# A nanobody against a Neisseria phage associated protein

Target, a phage associated protein from Neisseria (possibly one domain of it): MIDKQTFLQAFIVHLQVNQIPFKEKSDHIHLSQSNQRFFLEMIAYENGTFETLITDLGNGSFAKREQGEWVDANDLKARLLSYQDILNKAR

Starting nanobody: EVQLVESGGGLVQPGRSLTLSCAASGFTLSEFMAGWYRQAPGKQRELVAAIFPLGTIYADSVKGRFTISRDNAKNSIYLQMNSLRPEDTALYYCAAFTSYLNGRRYWGQGTQVTVSS

The site spans target strands bearing H28, H30, F39, E41, I43, L53, T55 and R65, and loops bearing P21, Q36, L57 to G60, and F62. The binder's CDR3 lies across the strands, its M33 and F52 cover target F39, and its framework residues Y37 and L47 hold the loop around target L57. Numbering is sequential along each chain, with no antibody scheme.

None of these binders has been made or assayed, so structures and outcomes alike are predictions. Each design is built from and compared with the baseline, the best design so far.

## CDR3 across the target's strands

True or false: Y100L/G103L and the baseline are predicted to bind about equally? False; the variant is predicted to bind worse. Binder Y100 hydrogen-bonds to target H28 and H30 and rests against I43, while binder G103 grazes target L53, F62 and R65. Leucine lacks tyrosine's hydroxyl and needs more room than glycine. Either swap could matter, and the variant has no reliable modelled position to inspect.

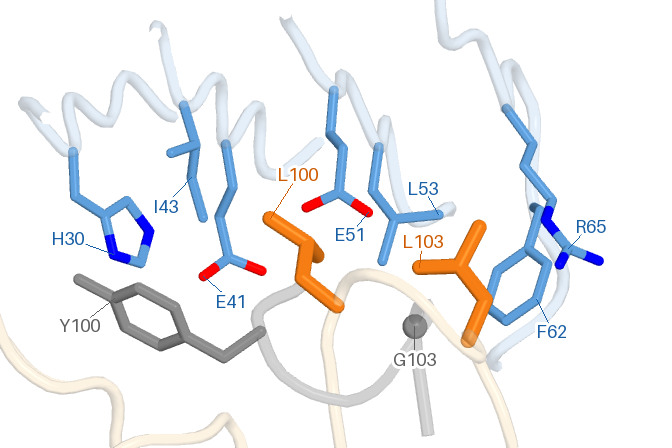
Y100L/G103L near target H30, I43, L53 and R65, with old side chains gray, new ones orange and target residues blue. Only one of the repeated predictions is pictured each time, with dashes for its possible hydrogen bonds; the discussion ignores those that don't recur across predictions.

Is G103I/R105S expected to raise affinity? No, predicted affinity falls. Binder R105 hydrogen-bonds to target T55 and the G60 backbone and leans on F62. Serine has much less reach, while isoleucine puts a branched side chain where glycine has none. The variant cannot be placed with confidence, and neither swap can be blamed alone.

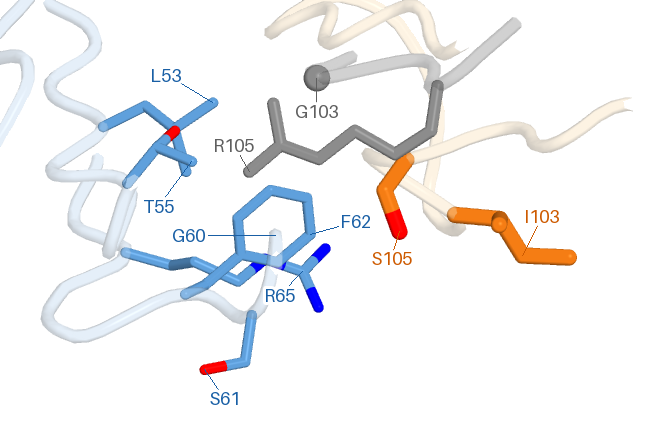
G103I/R105S beside target L53, T55, G60, F62 and R65.

Put plainly, does T98R/N102T help or harm predicted binding? It harms it. Binder T98 lightly touches target E41 and L53, and the backbone of binder N102 hydrogen-bonds to target R65. A long arginine or a branched threonine might disturb the loop's shape, but the new contacts are too uncertain to tell.

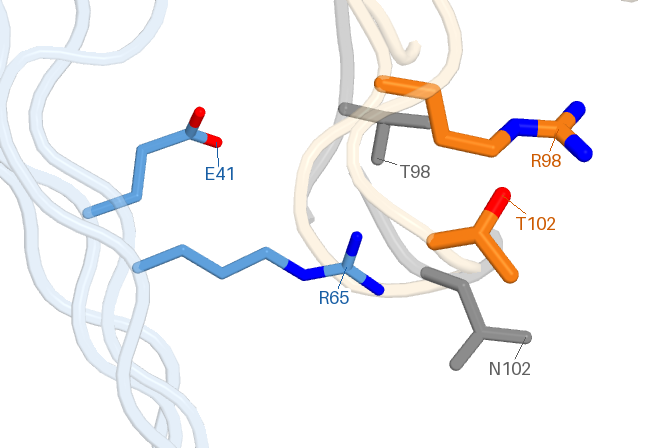
T98R/N102T with target E41 and R65.

How does Y100S/R105Y rate as a change to predicted binding? Harmful, most likely. Serine removes the binder ring that lies against target H28, H30 and I43. Tyrosine replaces the flexible arginine that reaches target T55 and G60 with a rigid ring. No dependable pose emerges, so lost packing and misplaced bulk both remain possible causes.

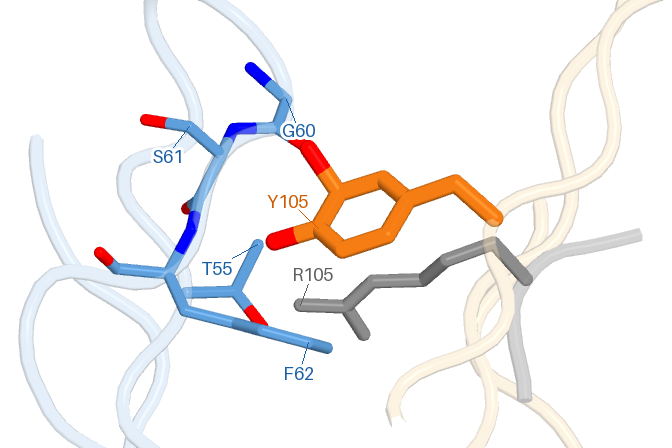
R105Y beside target T55, G60, S61 and F62.

Would the binder be expected to bind better or worse after S99Y/R105W? Worse, apparently. Binder S99 nestles among target E41, I43 and L53, where tyrosine may not fit, and tryptophan adds a broad ring at binder 105, near target F62. Crowding is only an inference, since the variant's placement is unresolved.

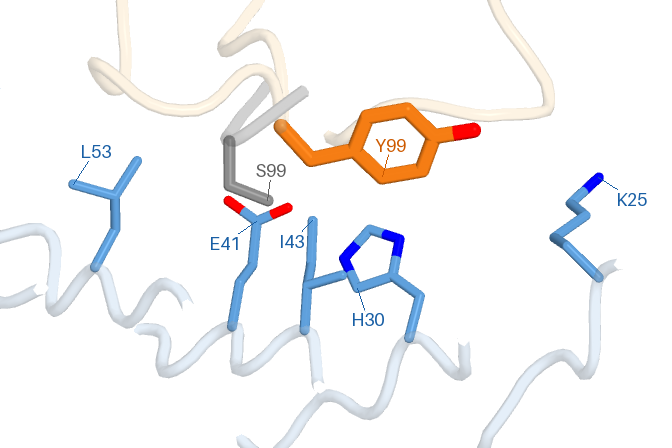
S99Y laid onto the earlier design's pose, with target H30, E41, I43 and L53.

True or false: Y58V/S99A leaves predicted binding about the same? False; the variant is predicted to bind far better and becomes the baseline. Binder 58 only brushes target Q36, as tyrosine or valine. Binder A99 still contacts target E41 and L53, no longer I43, and gains a hydrogen bond from its backbone to E41. Binder R105 stops pressing against target T55 but keeps its hydrogen bond there. Dropping serine's hydroxyl may let the loop seat more closely, though the two swaps are not tested apart.

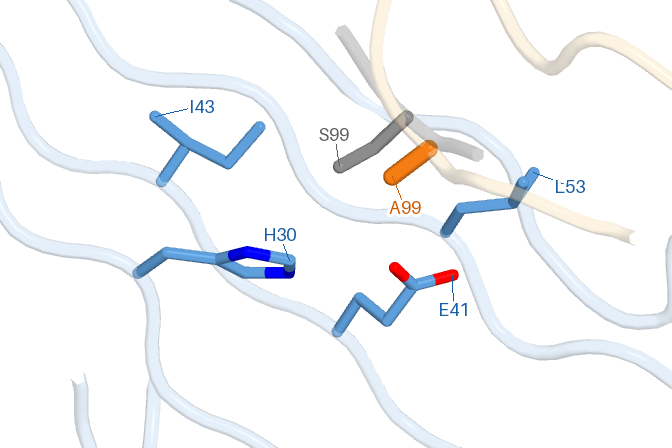
S99A among target H30, E41, I43 and L53.

## CDR2 beside target Q36

Is I57S predicted to be a gain-of-affinity swap? No, computed affinity is essentially unchanged, and the baseline stays. Binder I57 lies against target Q36, whereas serine makes no lasting contact with the target. A hydrocarbon side chain touching this polar loop residue seems to contribute little.

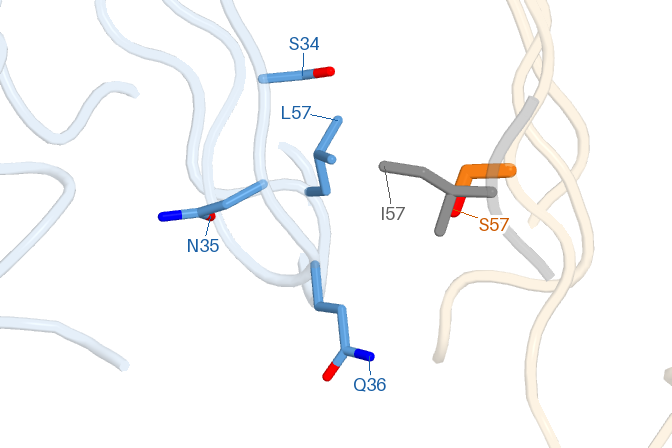
Binder I57S near target S34, N35, Q36 and L57.

Does I57L help or harm modelled binding? Neither, really, so isoleucine remains. Leucine, similar in size and just as nonpolar, preserves the contact with target Q36. Elsewhere, binder A99 loses touch with target L53, and binder R104 approaches the likewise positive target R65, with no evident net effect.

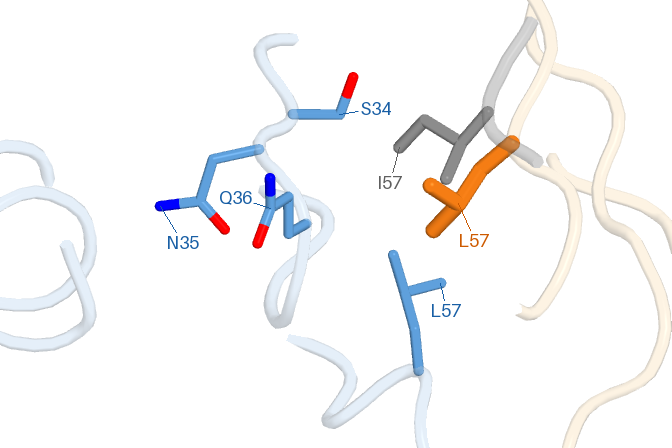
Binder I57L near target S34, N35, Q36 and L57.

## Binder loops near target R65, F62 and Q36

How should G103F be rated for predicted binding? Most likely harmful, and it is not kept. Glycine only skims target L53 and F62, while phenylalanine spreads over target E51, T52, L53, R65 and Q67. However, binder N102 loses its backbone hydrogen bond to R65. The ring may push the loop away from the strand, at a cost the added contact does not repay.

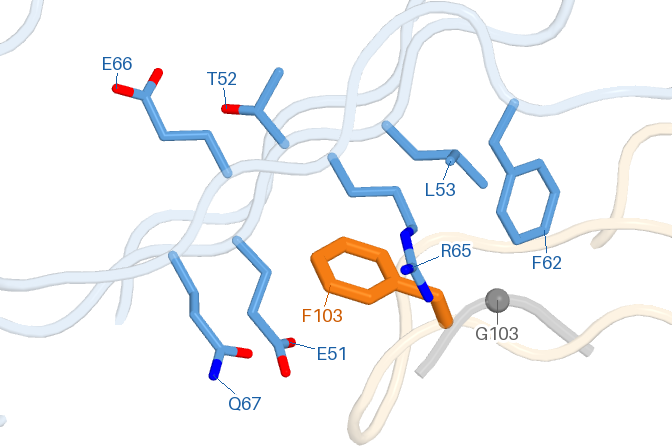
G103F with target E51, T52, L53, R65 and Q67.

Would predicted binding be better or worse after R105S? Better, and this design becomes the baseline. Serine gives up arginine's hydrogen bonds to target T55 and G60 but stays against F62. Binder M33 now reaches target T55, binder R45 hydrogen-bonds to the target N59 backbone, and binder L47 regains a backbone hydrogen bond with target G58. Binder A99 loses contact with target L53.

A shorter side chain may let the framework settle against the target loop. The result also points to G103I as the likelier liability in G103I/R105S, although that design has a different baseline.

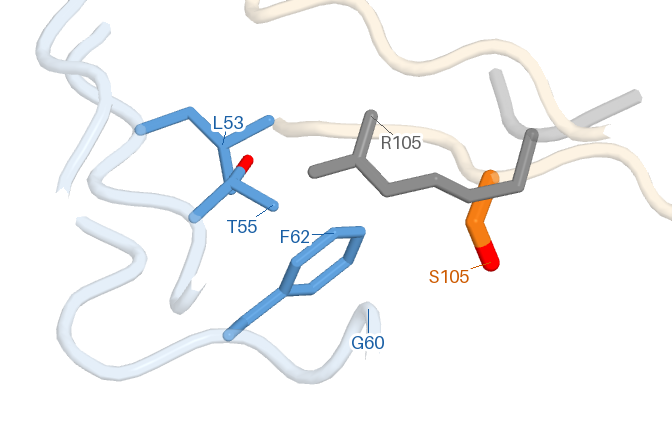
R105S beside target L53, T55, G60 and F62.

True or false: I57T and the baseline should bind about equally in the prediction? True, and the baseline is retained. The smaller, more polar threonine reduces isoleucine's contact with target Q36 to a glancing one. Together with serine and leucine, it suggests that binder 57 is a tolerant position.

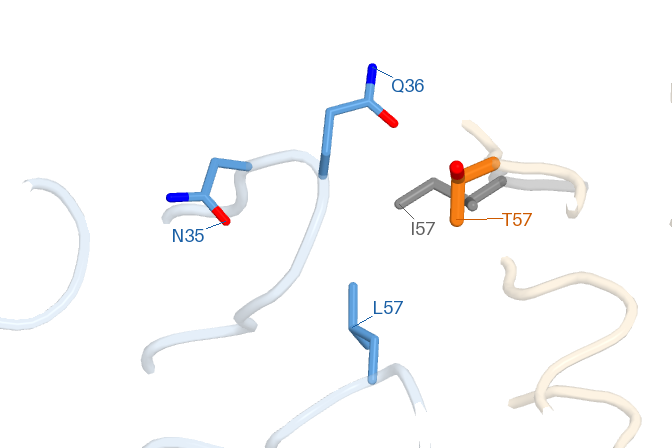
Binder I57T near target N35, Q36 and L57.

Is G103Q expected to improve affinity? No, predicted affinity drops sharply. In this baseline, the backbone of binder G103 hydrogen-bonds to target R65. Glutamine keeps that bond, adds others to target E51 and the E66 backbone, and lies against L53 and R65. Binder F97 gains contact with target F62, binder N102 leaves target Q67, and binder R104 moves away from target R65.

These mostly favorable-looking contacts do not explain the drop. One possibility is that the loop needs a backbone shape that glycine adopts more easily.

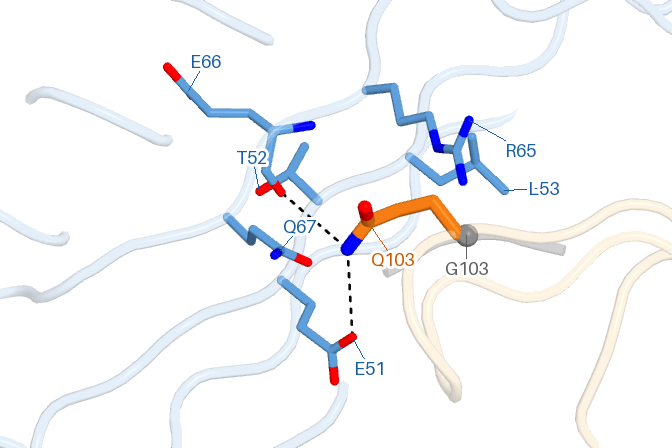
G103Q with target E51, L53, R65, E66 and Q67.

## Around target F39

Does M33L/T98G help or harm the computed binding? It harms it. Leucine at binder 33 touches target F39, T55 and L57 as methionine does, and binder 98 stays at the fringe of target E41 and L53. Binder F97 picks up target F62, but binder F52 loses target L57, and binder L101 and N102 lose their backbone hydrogen bonds to target E51. Glycine may loosen CDR3, though a cost from leucine cannot be excluded.

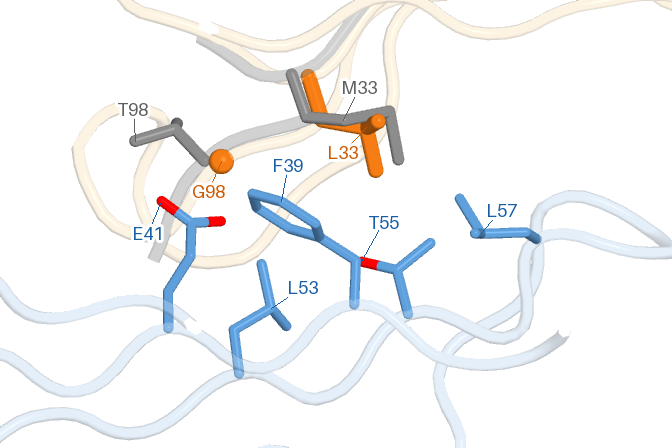
M33L/T98G with target F39, E41, L53, T55 and L57.

How does P53D rate for predicted binding? Beneficial, most likely, and it joins the baseline. Binder P53 scarcely reaches target F39, whereas aspartate forms a salt bridge with target K23. Pairing a negative side chain with that lysine plausibly explains the gain. Binder R104 also moves clear of target R65, which may ease repulsion, while binder F52 loses contact with target L57.

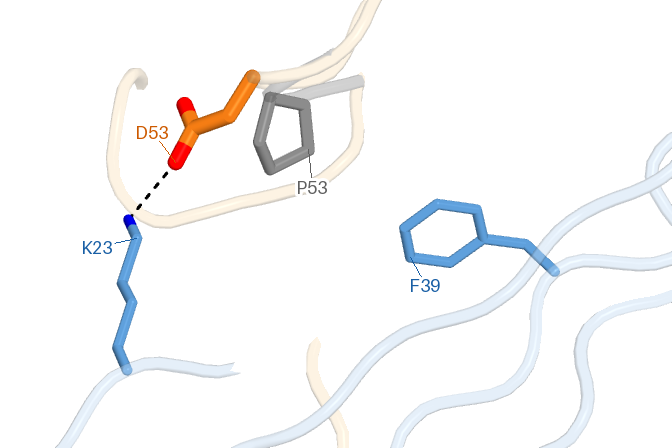
P53D beside target K23 and F39.

## CDR3 near target F62 and E41

Would the binder be predicted to bind better or worse after R104W/S105Y? Far worse, apparently. Binder R104 grazes target L53 and F62, and tryptophan grazes only F62. Tyrosine at binder 105 meets F62 just as serine does, and binder A99 recovers contact with target L53. These contacts leave so large a loss unexplained, though the rings add bulk without finding new partners.

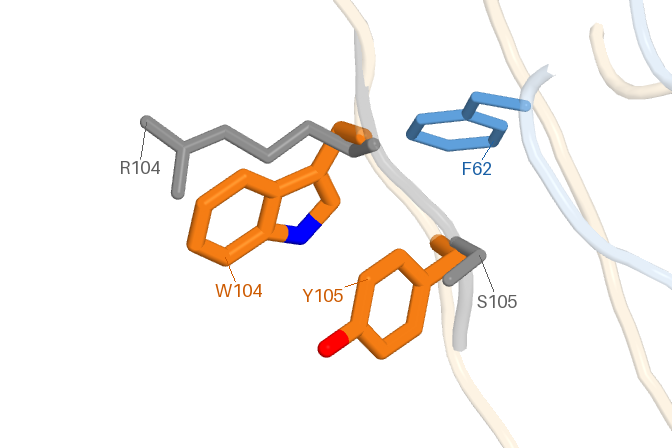
R104W/S105Y next to target F62.

True or false: A99N and the baseline have about equal predicted affinity? False; the variant is predicted to bind far worse. Binder A99 fits against target E41 and I43, with its backbone hydrogen-bonded to E41. With asparagine, no trustworthy bound arrangement emerges. This single swap suggests a space too tight for a larger, polar side chain, consistent with the designs containing S99Y and S99A.

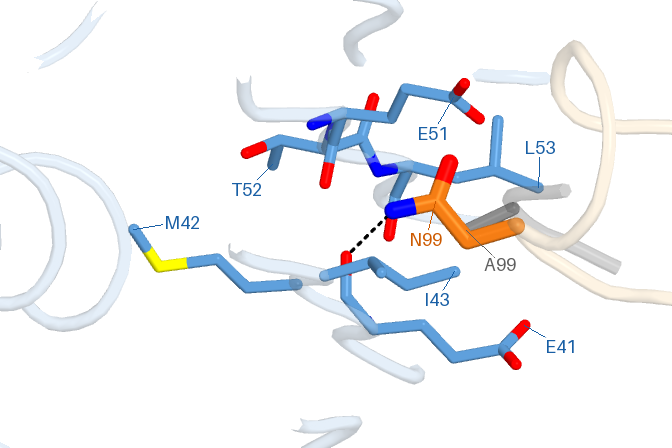
A99N among target E41, M42, I43, E51 and L53.

## What this target wants from a binder

The best design overall carries P53D/Y58V/S99A/R105S. It is predicted to bind far better than the start, with a confidently modelled interface.

Its sequence: EVQLVESGGGLVQPGRSLTLSCAASGFTLSEFMAGWYRQAPGKQRELVAAIFDLGTIVADSVKGRFTISRDNAKNSIYLQMNSLRPEDTALYYCAAFTAYLNGRSYWGQGTQVTVSS

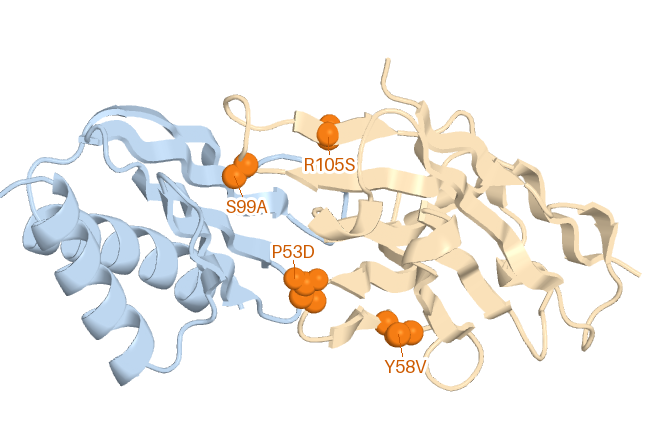
The final complex, with the target pale blue, the binder pale orange and side chains that differ from the start as orange spheres.

The predictions favor a CDR3 that brings its backbone to the target's strands: binder A99 hydrogen-bonds to target E41, binder L101 and N102 to target E51, and binder N102 and G103 to target R65. Small residues appear to suit this approach, with alanine at binder 99, glycine at 103 and serine at 105. Aromatic contact comes from binder F97 on target T55 and G60, and binder Y100 on target H28, H30 and I43, although neither is tested alone.

Beyond CDR3, the predictions favor aspartate at binder 53, opposite target K23. The best design also keeps nonpolar binder M33 and F52 over target F39, binder L54 against target P21, and framework Y37, R45, L47 and W107 along the target loop from L57 to G60. Binder 57 accepts every replacement tried.

The predictions argue against enlarging binder 99 or giving 103 a side chain, even one that adds contacts. Less certainly, because the swaps come in pairs, they also disfavor replacing binder T98 or Y100 and placing large rings at 104 or 105.